# A nanobody against a probable inosine/xanthosine triphosphatase

A methionine in a surface loop stood at the centre of the site, flanked by two helices bearing acidic side chains. It belonged to the target, a probable inosine/xanthosine triphosphatase from the TACK group of archaea, and the binder was a nanobody. However plausible, the structures and binding effects described here were computed, not measured.

Target sequence: MLVAVASKNPVKVEAAELVFSSAFGDVSIRSSGAPPGLAPQPMSLDDTVRGAVARAAWACDEISDAAYCVGLESGIMKIDEVWYAITVAVVRARDGRSSMGLGPAYPLPRRIAEIILSEGLELEEAMDRLYSTRNLGEREGAVGIFSRGMSSRLELCAQAVKMALLPFMSPDDYS

Starting nanobody, numbered sequentially rather than by an antibody scheme: QVQLQESGGGLVQPGGSLRLSCAASGTIIEDNVLGWYRQAPGKERELVARIYKKDYARYAESVEGRFTISRDNVKNTLYLQMNSLKPEDTAMYYCRDFNAESWGQGTQVTVSS

The two are predicted to dock like this:
């Protein structure tokens, strides 16, 4: 089966491939690229969800023979006095069914959050400023540094996609 | 408690300019992240511009170079200067304070010849 992904980011593409292969067997992944007119990094859950929805719809429009279309969006959100990073996945089937999965959110270090809030940097830009990320691969991400390798950006993205797939894996329980 | 009140909308011809204002009370905007959103009929609400604590600004691609977000900390007021307006800029415009988690009620902008 063909799965479309609305990102050229190799981590997001690989996350979708791993999860769909685990769920459905042999799959082909094709990137549609990101939709035009992207907004700045989302700073709320609602904007992160909207971004993921828009990306999944774009992937389906650009790759009309895809059976599933995946939008992955990463953003930050405030819970009490702490800012968190989160990735949201939306999976849209060709027949119009759609589902959303929330990946694990993690707290940002105060210094990282402050740079983002003060200067409007993307998370990765803030990381580059404060950390020597010499060979930090996109697979590891900021969470890889903060967790000393216990977690990775790939793992967080994959978890979001897994959660989005539940209605497609157990359609009778979600109908 | 926290209130955001937009003003400055109206009818304008293509190529014209407007300045939107968002007066805040119950919060001090100086250290907050603030934004302007818009919602056109039949469309989802979208971020237009965001201003950060050091007055850095980020814009949606569709308005970059035409719109300028700014604030006056003395008046506790957020602004959006909109230049070179196009019919596709027609929408209800809302301000948002991301730290106070608050929205304004909106002001209508209509661009038509």
């Amino acid at each position: 089966m063909l799965v479309a992904v609305a990102s050229k980011n190799p981590v997001k593409v690989e996350a979708a491939e791993l999860v769909f292969s685990s769920a459905f067997g042999d799959v082909s992944i094709r990137s549609s690229g990101a939709p035009p007119g992207l907004a700045p990094q989302p700073m709320s859950l609602d904007d992160t969800v909207r971004g993921a929805v828009a990306r999944a719809a774009w992937a389906c429009d650009e790759i009309s023979d895809a059976a599933y279309c995946v939008g992955l969006e990463s953003g930050i959100m405030k819970i009490d006095e702490v800012w968190y990073a989160i990735t949201v996945a939306v999976v849209r089937a060709r027949d119009g069914r759609s589902s959303m999965g929330l990946g694990p959110a993690y707290p940002l270090p105060r210094r990282i959050a402050e740079i983002i809030l003060s200067e409007g940097l993307e998370l990765e830009e803030a990381m580059d400023r404060l950390y020597s990320t010499r060979n930090l691969g996109e697979r590891e991400g900021a969470v890889g540094i903060f967790s000393r390798g216990m977690s990775s950006r790939l793992e967080l993205c994959a978890q979001a996609v897994k959660m989005a797939l539940l209605p497609f894996m157990s359609p009778d329980d979600y109908s | 408690q926290v209130q955001l009140q937009e003003s400055g909308g109206g009818l304008v011809q293509p190529g014209g300019s407007l300045r939107l204002s968002c007066a805040a009370s119950g919060t001090i905007i100086e250290d907050n992240v603030l934004g302007w959103y818009r919602q056109a009929p039949g469309k989802e609400r979208e971020l237009v511009a965001r201003i950060y604590k050091k007055d850095y600004a980020r814009y949606a691609e569709s308005v970059e170079g035409r719109f300028t977000i700014s604030r006056d900390n003395v008046k506790n007021t957020l602004y959006l200067q909109m230049n070179s307006l196009k019919p596709e800029d027609t929408a209800m415009y809302y301000c948002r304070d991301f730290n106070a988690e608050s929205w304004g009620q909106g002001t209508q902008v209509t661009v038509s010849s």

In the starting model, binder residues Val33, Arg50, Tyr52 and Phe98 gathered around that methionine, Met43. The binder's CDR2 loop lay against a target helix ending in Leu117, Ser118 and Glu119, while Arg96 in CDR3 paired with target Asp46 and Asp47. Each variant was made from the incumbent, the best design so far, and compared with it.

## R50Y

Binder Arg50, in CDR2, hydrogen-bonded to the backbone of target Gln41 and rested on Met43. When the tyrosine variant was set against the incumbent, its predicted binding was far worse. Tyr50 bonded instead to the target backbone at Pro35, Pro36 and Leu38, and binder Lys53 lost its salt bridge to target Glu114. The rigid ring probably could not reproduce arginine's reach to Gln41.

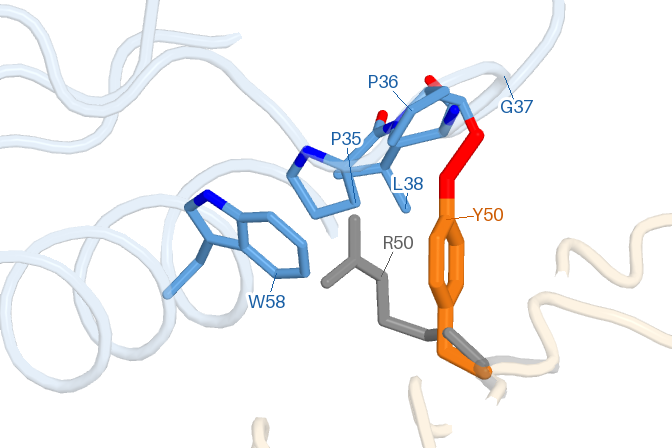
R50Y near target Pro35, Pro36 and Leu38, with the old binder laid onto the variant's pose, the old side chain gray, the new one orange and target residues blue. In every panel, a dashed line is a polar contact in that particular model; the text counts only contacts that most of the models share.

## R58L

Binder Arg58, in CDR2, lay against target Pro40 and hydrogen-bonded to the backbone of Gly120. Following the swap to leucine, the complex showed greatly impaired predicted binding. No reliable pose emerged, so contacts could not explain the loss, though a wholly nonpolar side chain may have been ill suited to the nearby backbone.

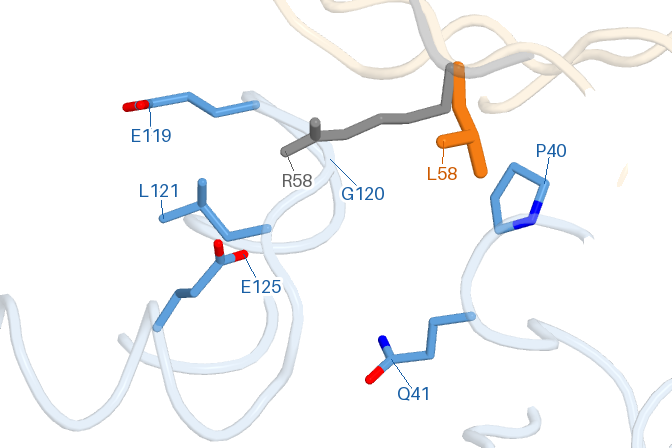
R58L laid onto the incumbent's pose, near target Pro40 and Gly120.

## K53P

Proline replaced binder Lys53, a CDR2 residue that paired with target Glu114, touched Leu117 and Ser118, and shared a backbone hydrogen bond with Leu117. The expected effect on affinity was strongly detrimental. The nanobody adopted another pose, with Pro53 only grazing target Pro36, Leu38 and Ala54. Proline lacks both the charge and a backbone NH, and it may also have distorted the loop.

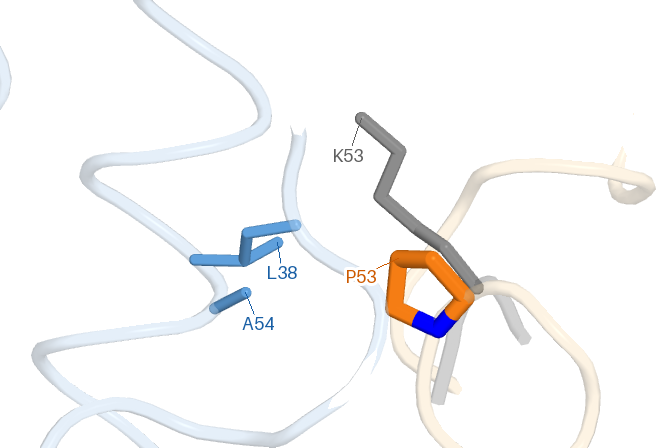
K53P near target Leu38 and Ala54, with the old binder laid onto the variant's pose.

## V33L

Binder Val33, in CDR1, nestled against target Met43 and Leu117. Here leucine sharply lowered predicted binding. The variant could not be placed with confidence, but the longer side chain plausibly crowded a space that valine already filled.

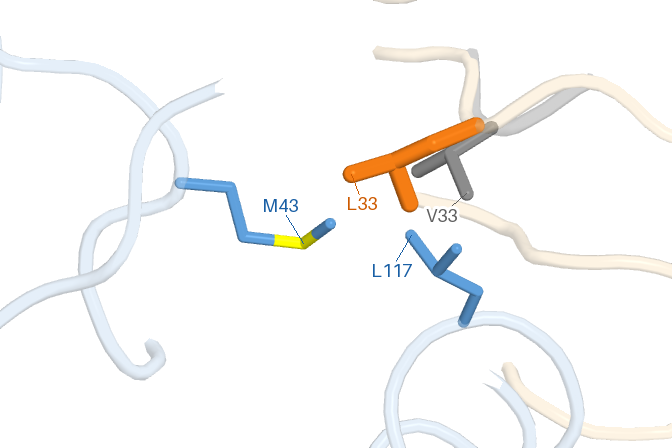
V33L laid onto the incumbent's pose, beside target Met43 and Leu117.

## K54N

Binder Lys54, in CDR2, formed a salt bridge with target Glu119 and met Ser118 through packing and a backbone hydrogen bond. The asparagine variant's computed binding was judged far worse than the incumbent's. Asn54 kept only the packing on Ser118, and binder Arg96 lost its salt bridge to target Asp46. A short, neutral amide apparently could not secure the acidic end of the helix.

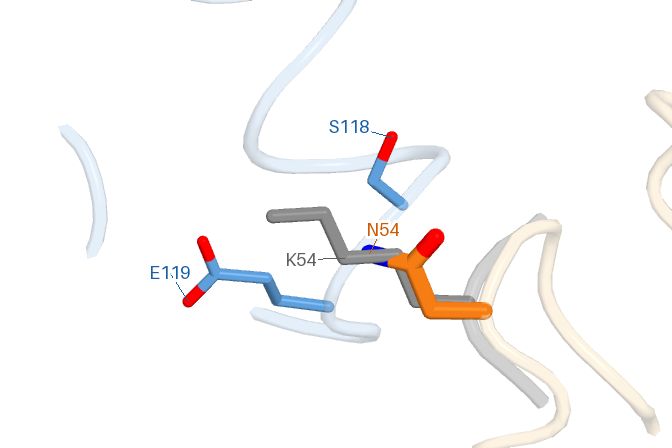
K54N beside target Ser118 and Glu119.

## V33I

Isoleucine added one carbon to binder Val33, preserving its β-branch next to target Met43 and Leu117. Following the swap, modelled binding was severely impaired. No dependable pose was found. Taken with leucine, the result suggested a tight limit on size, whatever the branching.

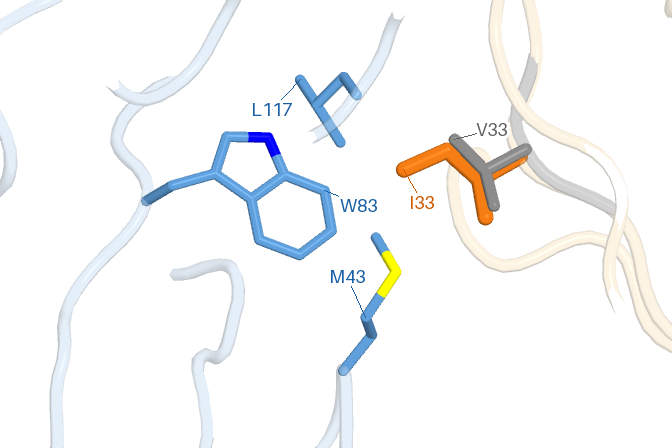
V33I laid onto the incumbent's pose, near target Met43, Trp83 and Leu117.

## R58N

Asparagine replaced binder Arg58, which spanned target Pro40 and the Gly120 backbone. The predicted effect on affinity was beneficial, and this variant became the incumbent. Asn58 stayed against Pro40 without the bond to Gly120, and binder Glu61 let go of target Gly37. These losses did not explain the gain. Since the similarly sized leucine had fared badly, a compact and polar side chain may have been what suited the position.

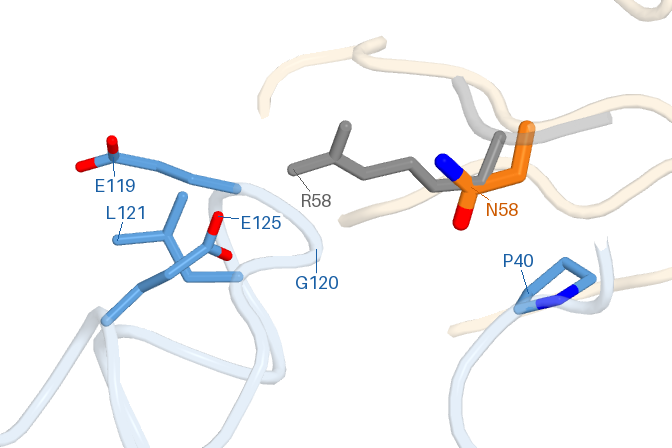
R58N near target Pro40, Glu119 and Gly120.

## R50M

Binder Arg50 still joined the target's Gln41 backbone to its Met43 side chain. Here methionine greatly lowered expected binding. Met50 preserved the packing on Met43 but not the hydrogen bond, and binder Leu47 came away from target Pro40. A long, flexible chain seemed insufficient without arginine's polar tip.

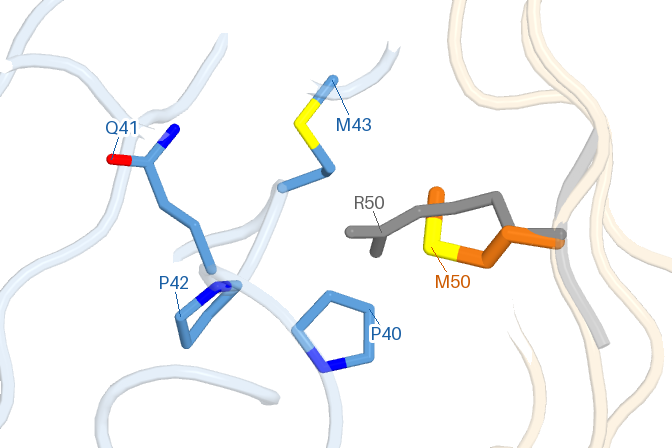
R50M beside target Pro40, Gln41 and Met43.

## K53Y

In this incumbent, binder Lys53 shared a backbone hydrogen bond with target Leu117 and leaned on Ser118. The tyrosine variant was predicted to bind far worse. Its placement was uncertain, leaving the cause open, although a bulky ring may have fitted poorly against the helix end.

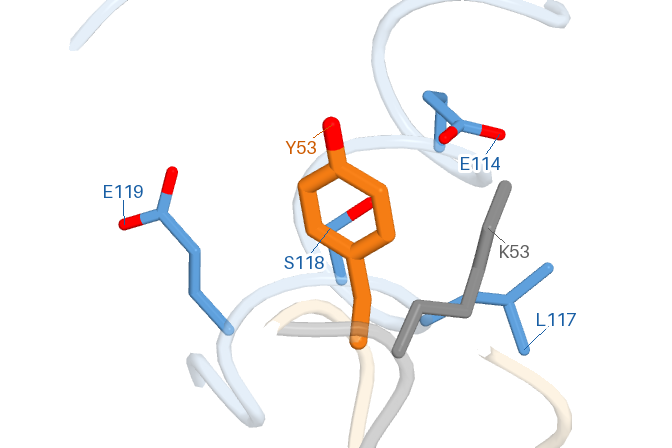
K53Y laid onto the incumbent's pose, near target Glu114, Leu117 and Ser118.

## E101D

Binder Glu101, in CDR3, only brushed target Lys78. Following its shortening to aspartate, predicted binding was essentially unchanged, and the swap was not kept. Asp101 made no lasting contact with the target, consistent with a peripheral position that contributed little.

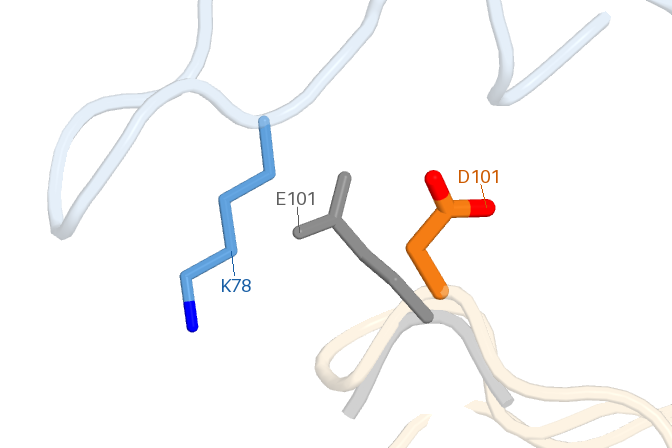
E101D near target Lys78.

## K53H

Histidine took the place of binder Lys53 beside target Leu117 and Ser118. The computed effect on affinity was heavily detrimental. There was no trustworthy pose to inspect. Shorter and mostly uncharged, histidine was probably a poor substitute for lysine near an acidic helix.

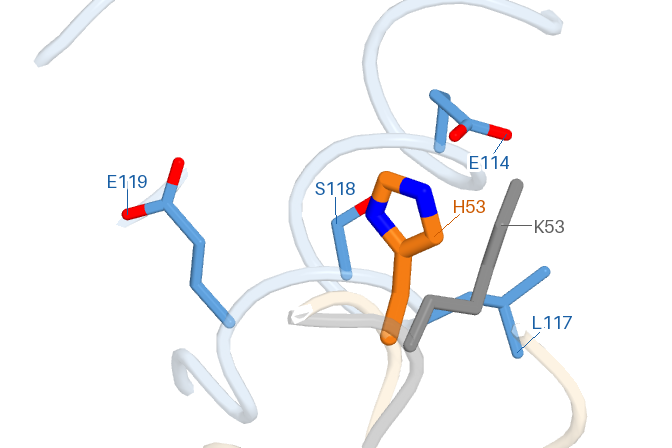
K53H laid onto the incumbent's pose, near target Glu114, Leu117 and Ser118.

## R50S

Serine removed most of the side chain with which binder Arg50 reached target Gln41 and Met43. Here the swap lowered predicted binding steeply. The nanobody settled differently, with Ser50 bonded to the backbone of target Pro36. Together, the swaps at this position suggested a need for arginine's combination of length and hydrogen-bond donors.

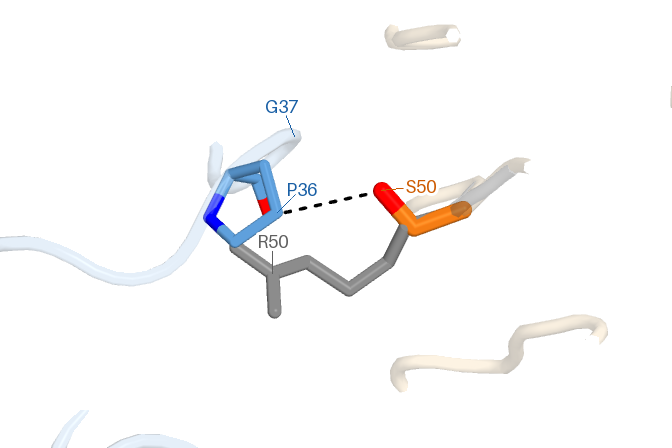
R50S near target Pro36 and Gly37, with the old binder laid onto the variant's pose.

## N58S

Binder Asn58 rested against target Pro40. Compared with the incumbent, the serine variant was judged worse in modelled binding. Ser58 scarcely reached the proline, and binder Tyr52 lost its contact with target Glu119. Serine was polar but probably too short to maintain the packing.

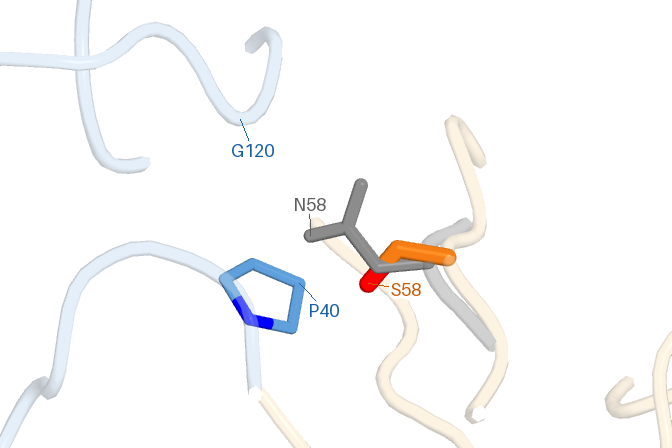
N58S near target Pro40 and Gly120.

## K53M

Methionine offered a similar shape without the charge of binder Lys53, which bonded to the target's Leu117 backbone and touched Ser118. Following the swap, the complex showed much weaker predicted binding. Yet Met53 kept both contacts and added packing on Leu117, so the contacts did not account for the result. Loss of positive charge, common to every swap here, was a plausible cause: lysine had paired with target Glu114 in the starting model, though not in this incumbent's.

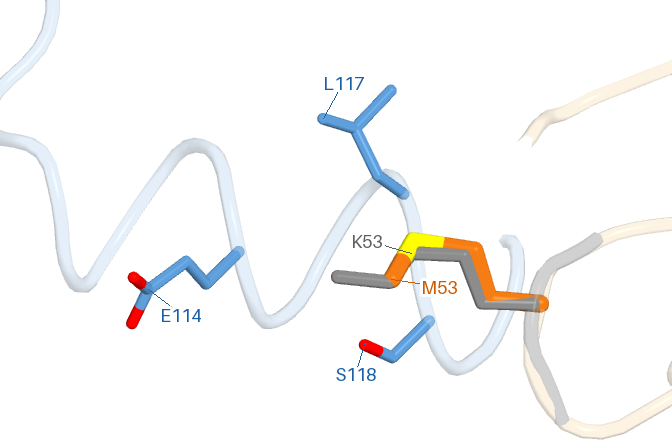
K53M beside target Glu114, Leu117 and Ser118.

## Y56G

Binder Tyr56, in CDR2, lay against target Glu119, and glycine removed its side chain entirely. The expected effect on affinity was beneficial, and the variant became the incumbent, carrying R58N with it. Gly56 had no persistent target contact, so no new interaction there explained the gain. Glycine may have let the loop relax, or cleared room around the salt bridge between binder Lys54 and target Glu119.

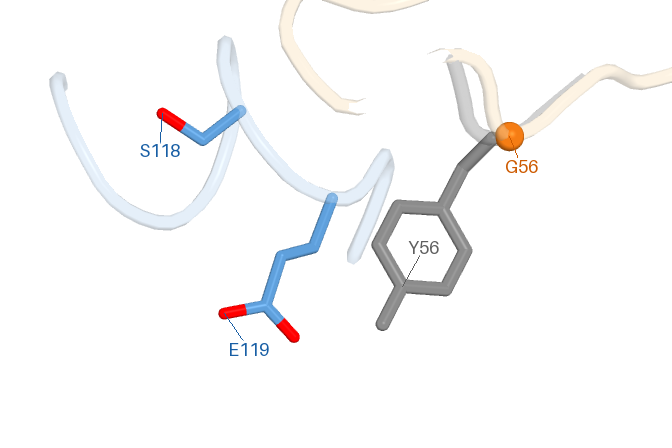
Y56G near target Ser118 and Glu119.

## K54F

Binder Lys54 still held target Ser118 through the backbone and Glu119 through its charge. Here phenylalanine drastically lowered computed binding. No pose could be assigned reliably. As with asparagine, the missing charge opposite Glu119 was a likely cause.

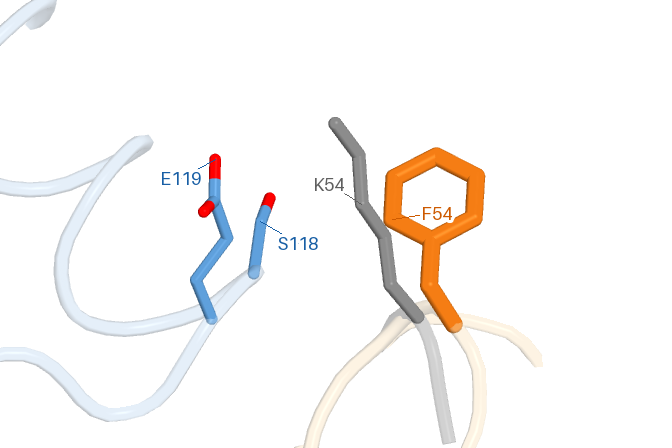
K54F laid onto the incumbent's pose, beside target Ser118 and Glu119.

## F98I

Binder Phe98, in CDR3, pressed against target Met43. The isoleucine variant's predicted binding was judged worse than the incumbent's. Ile98 still touched Met43 and also reached target Trp83. Aromatic rings associate favourably with methionine sulfur, and the added contact may not have repaid the loss of that interaction.

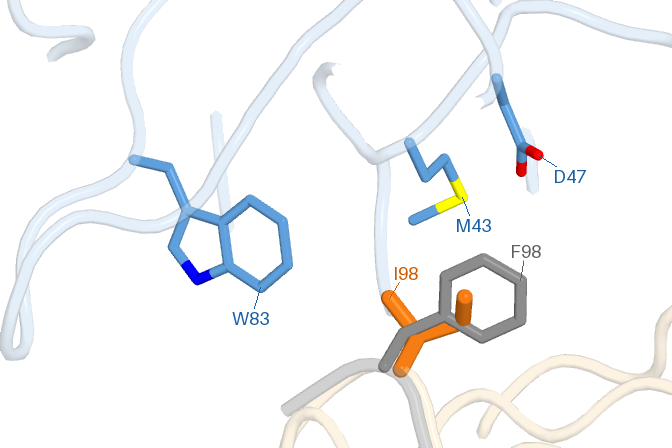
F98I near target Met43, Asp47 and Trp83.

## Y56G with R58N

The best design overall carried Y56G and R58N. It was predicted to bind far better than the starting nanobody, and its interface was modelled with confidence.

Final sequence: QVQLQESGGGLVQPGGSLRLSCAASGTIIEDNVLGWYRQAPGKERELVARIYKKDGANYAESVEGRFTISRDNVKNTLYLQMNSLKPEDTAMYYCRDFNAESWGQGTQVTVSS

In this model, binder Lys53 again paired with target Glu114, and binder Arg45, in the framework, formed a salt bridge with target Asp46.

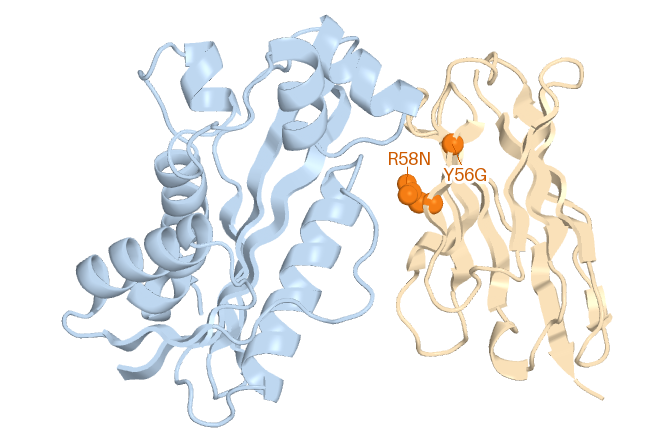
The whole final complex, with the target pale blue, the binder pale orange and the Y56G and R58N positions as orange spheres.

## What the target asked of a binder

Around target Met43, the predictions favoured a close fit: a small valine at binder position 33, an aromatic ring at 98, and an arginine at 50 able to reach the target's Gln41 backbone. Along the acidic helix, they favoured lysines at binder positions 53 and 54, with backbone bonds to target Leu117 and Ser118 and charges facing Glu114 and Glu119. Binder Tyr52 on that helix, and Tyr37 and Arg96 at target Asp47, also carried the modelled interface but were never varied.

Smaller residues were preferred elsewhere in CDR2, namely glycine at 56 and, at 58, a polar asparagine still long enough to meet target Pro40. The predictions argued against enlarging binder Val33, replacing the basic residues at 50, 53 or 54, trading the ring at 98 for isoleucine, or putting leucine or serine at 58.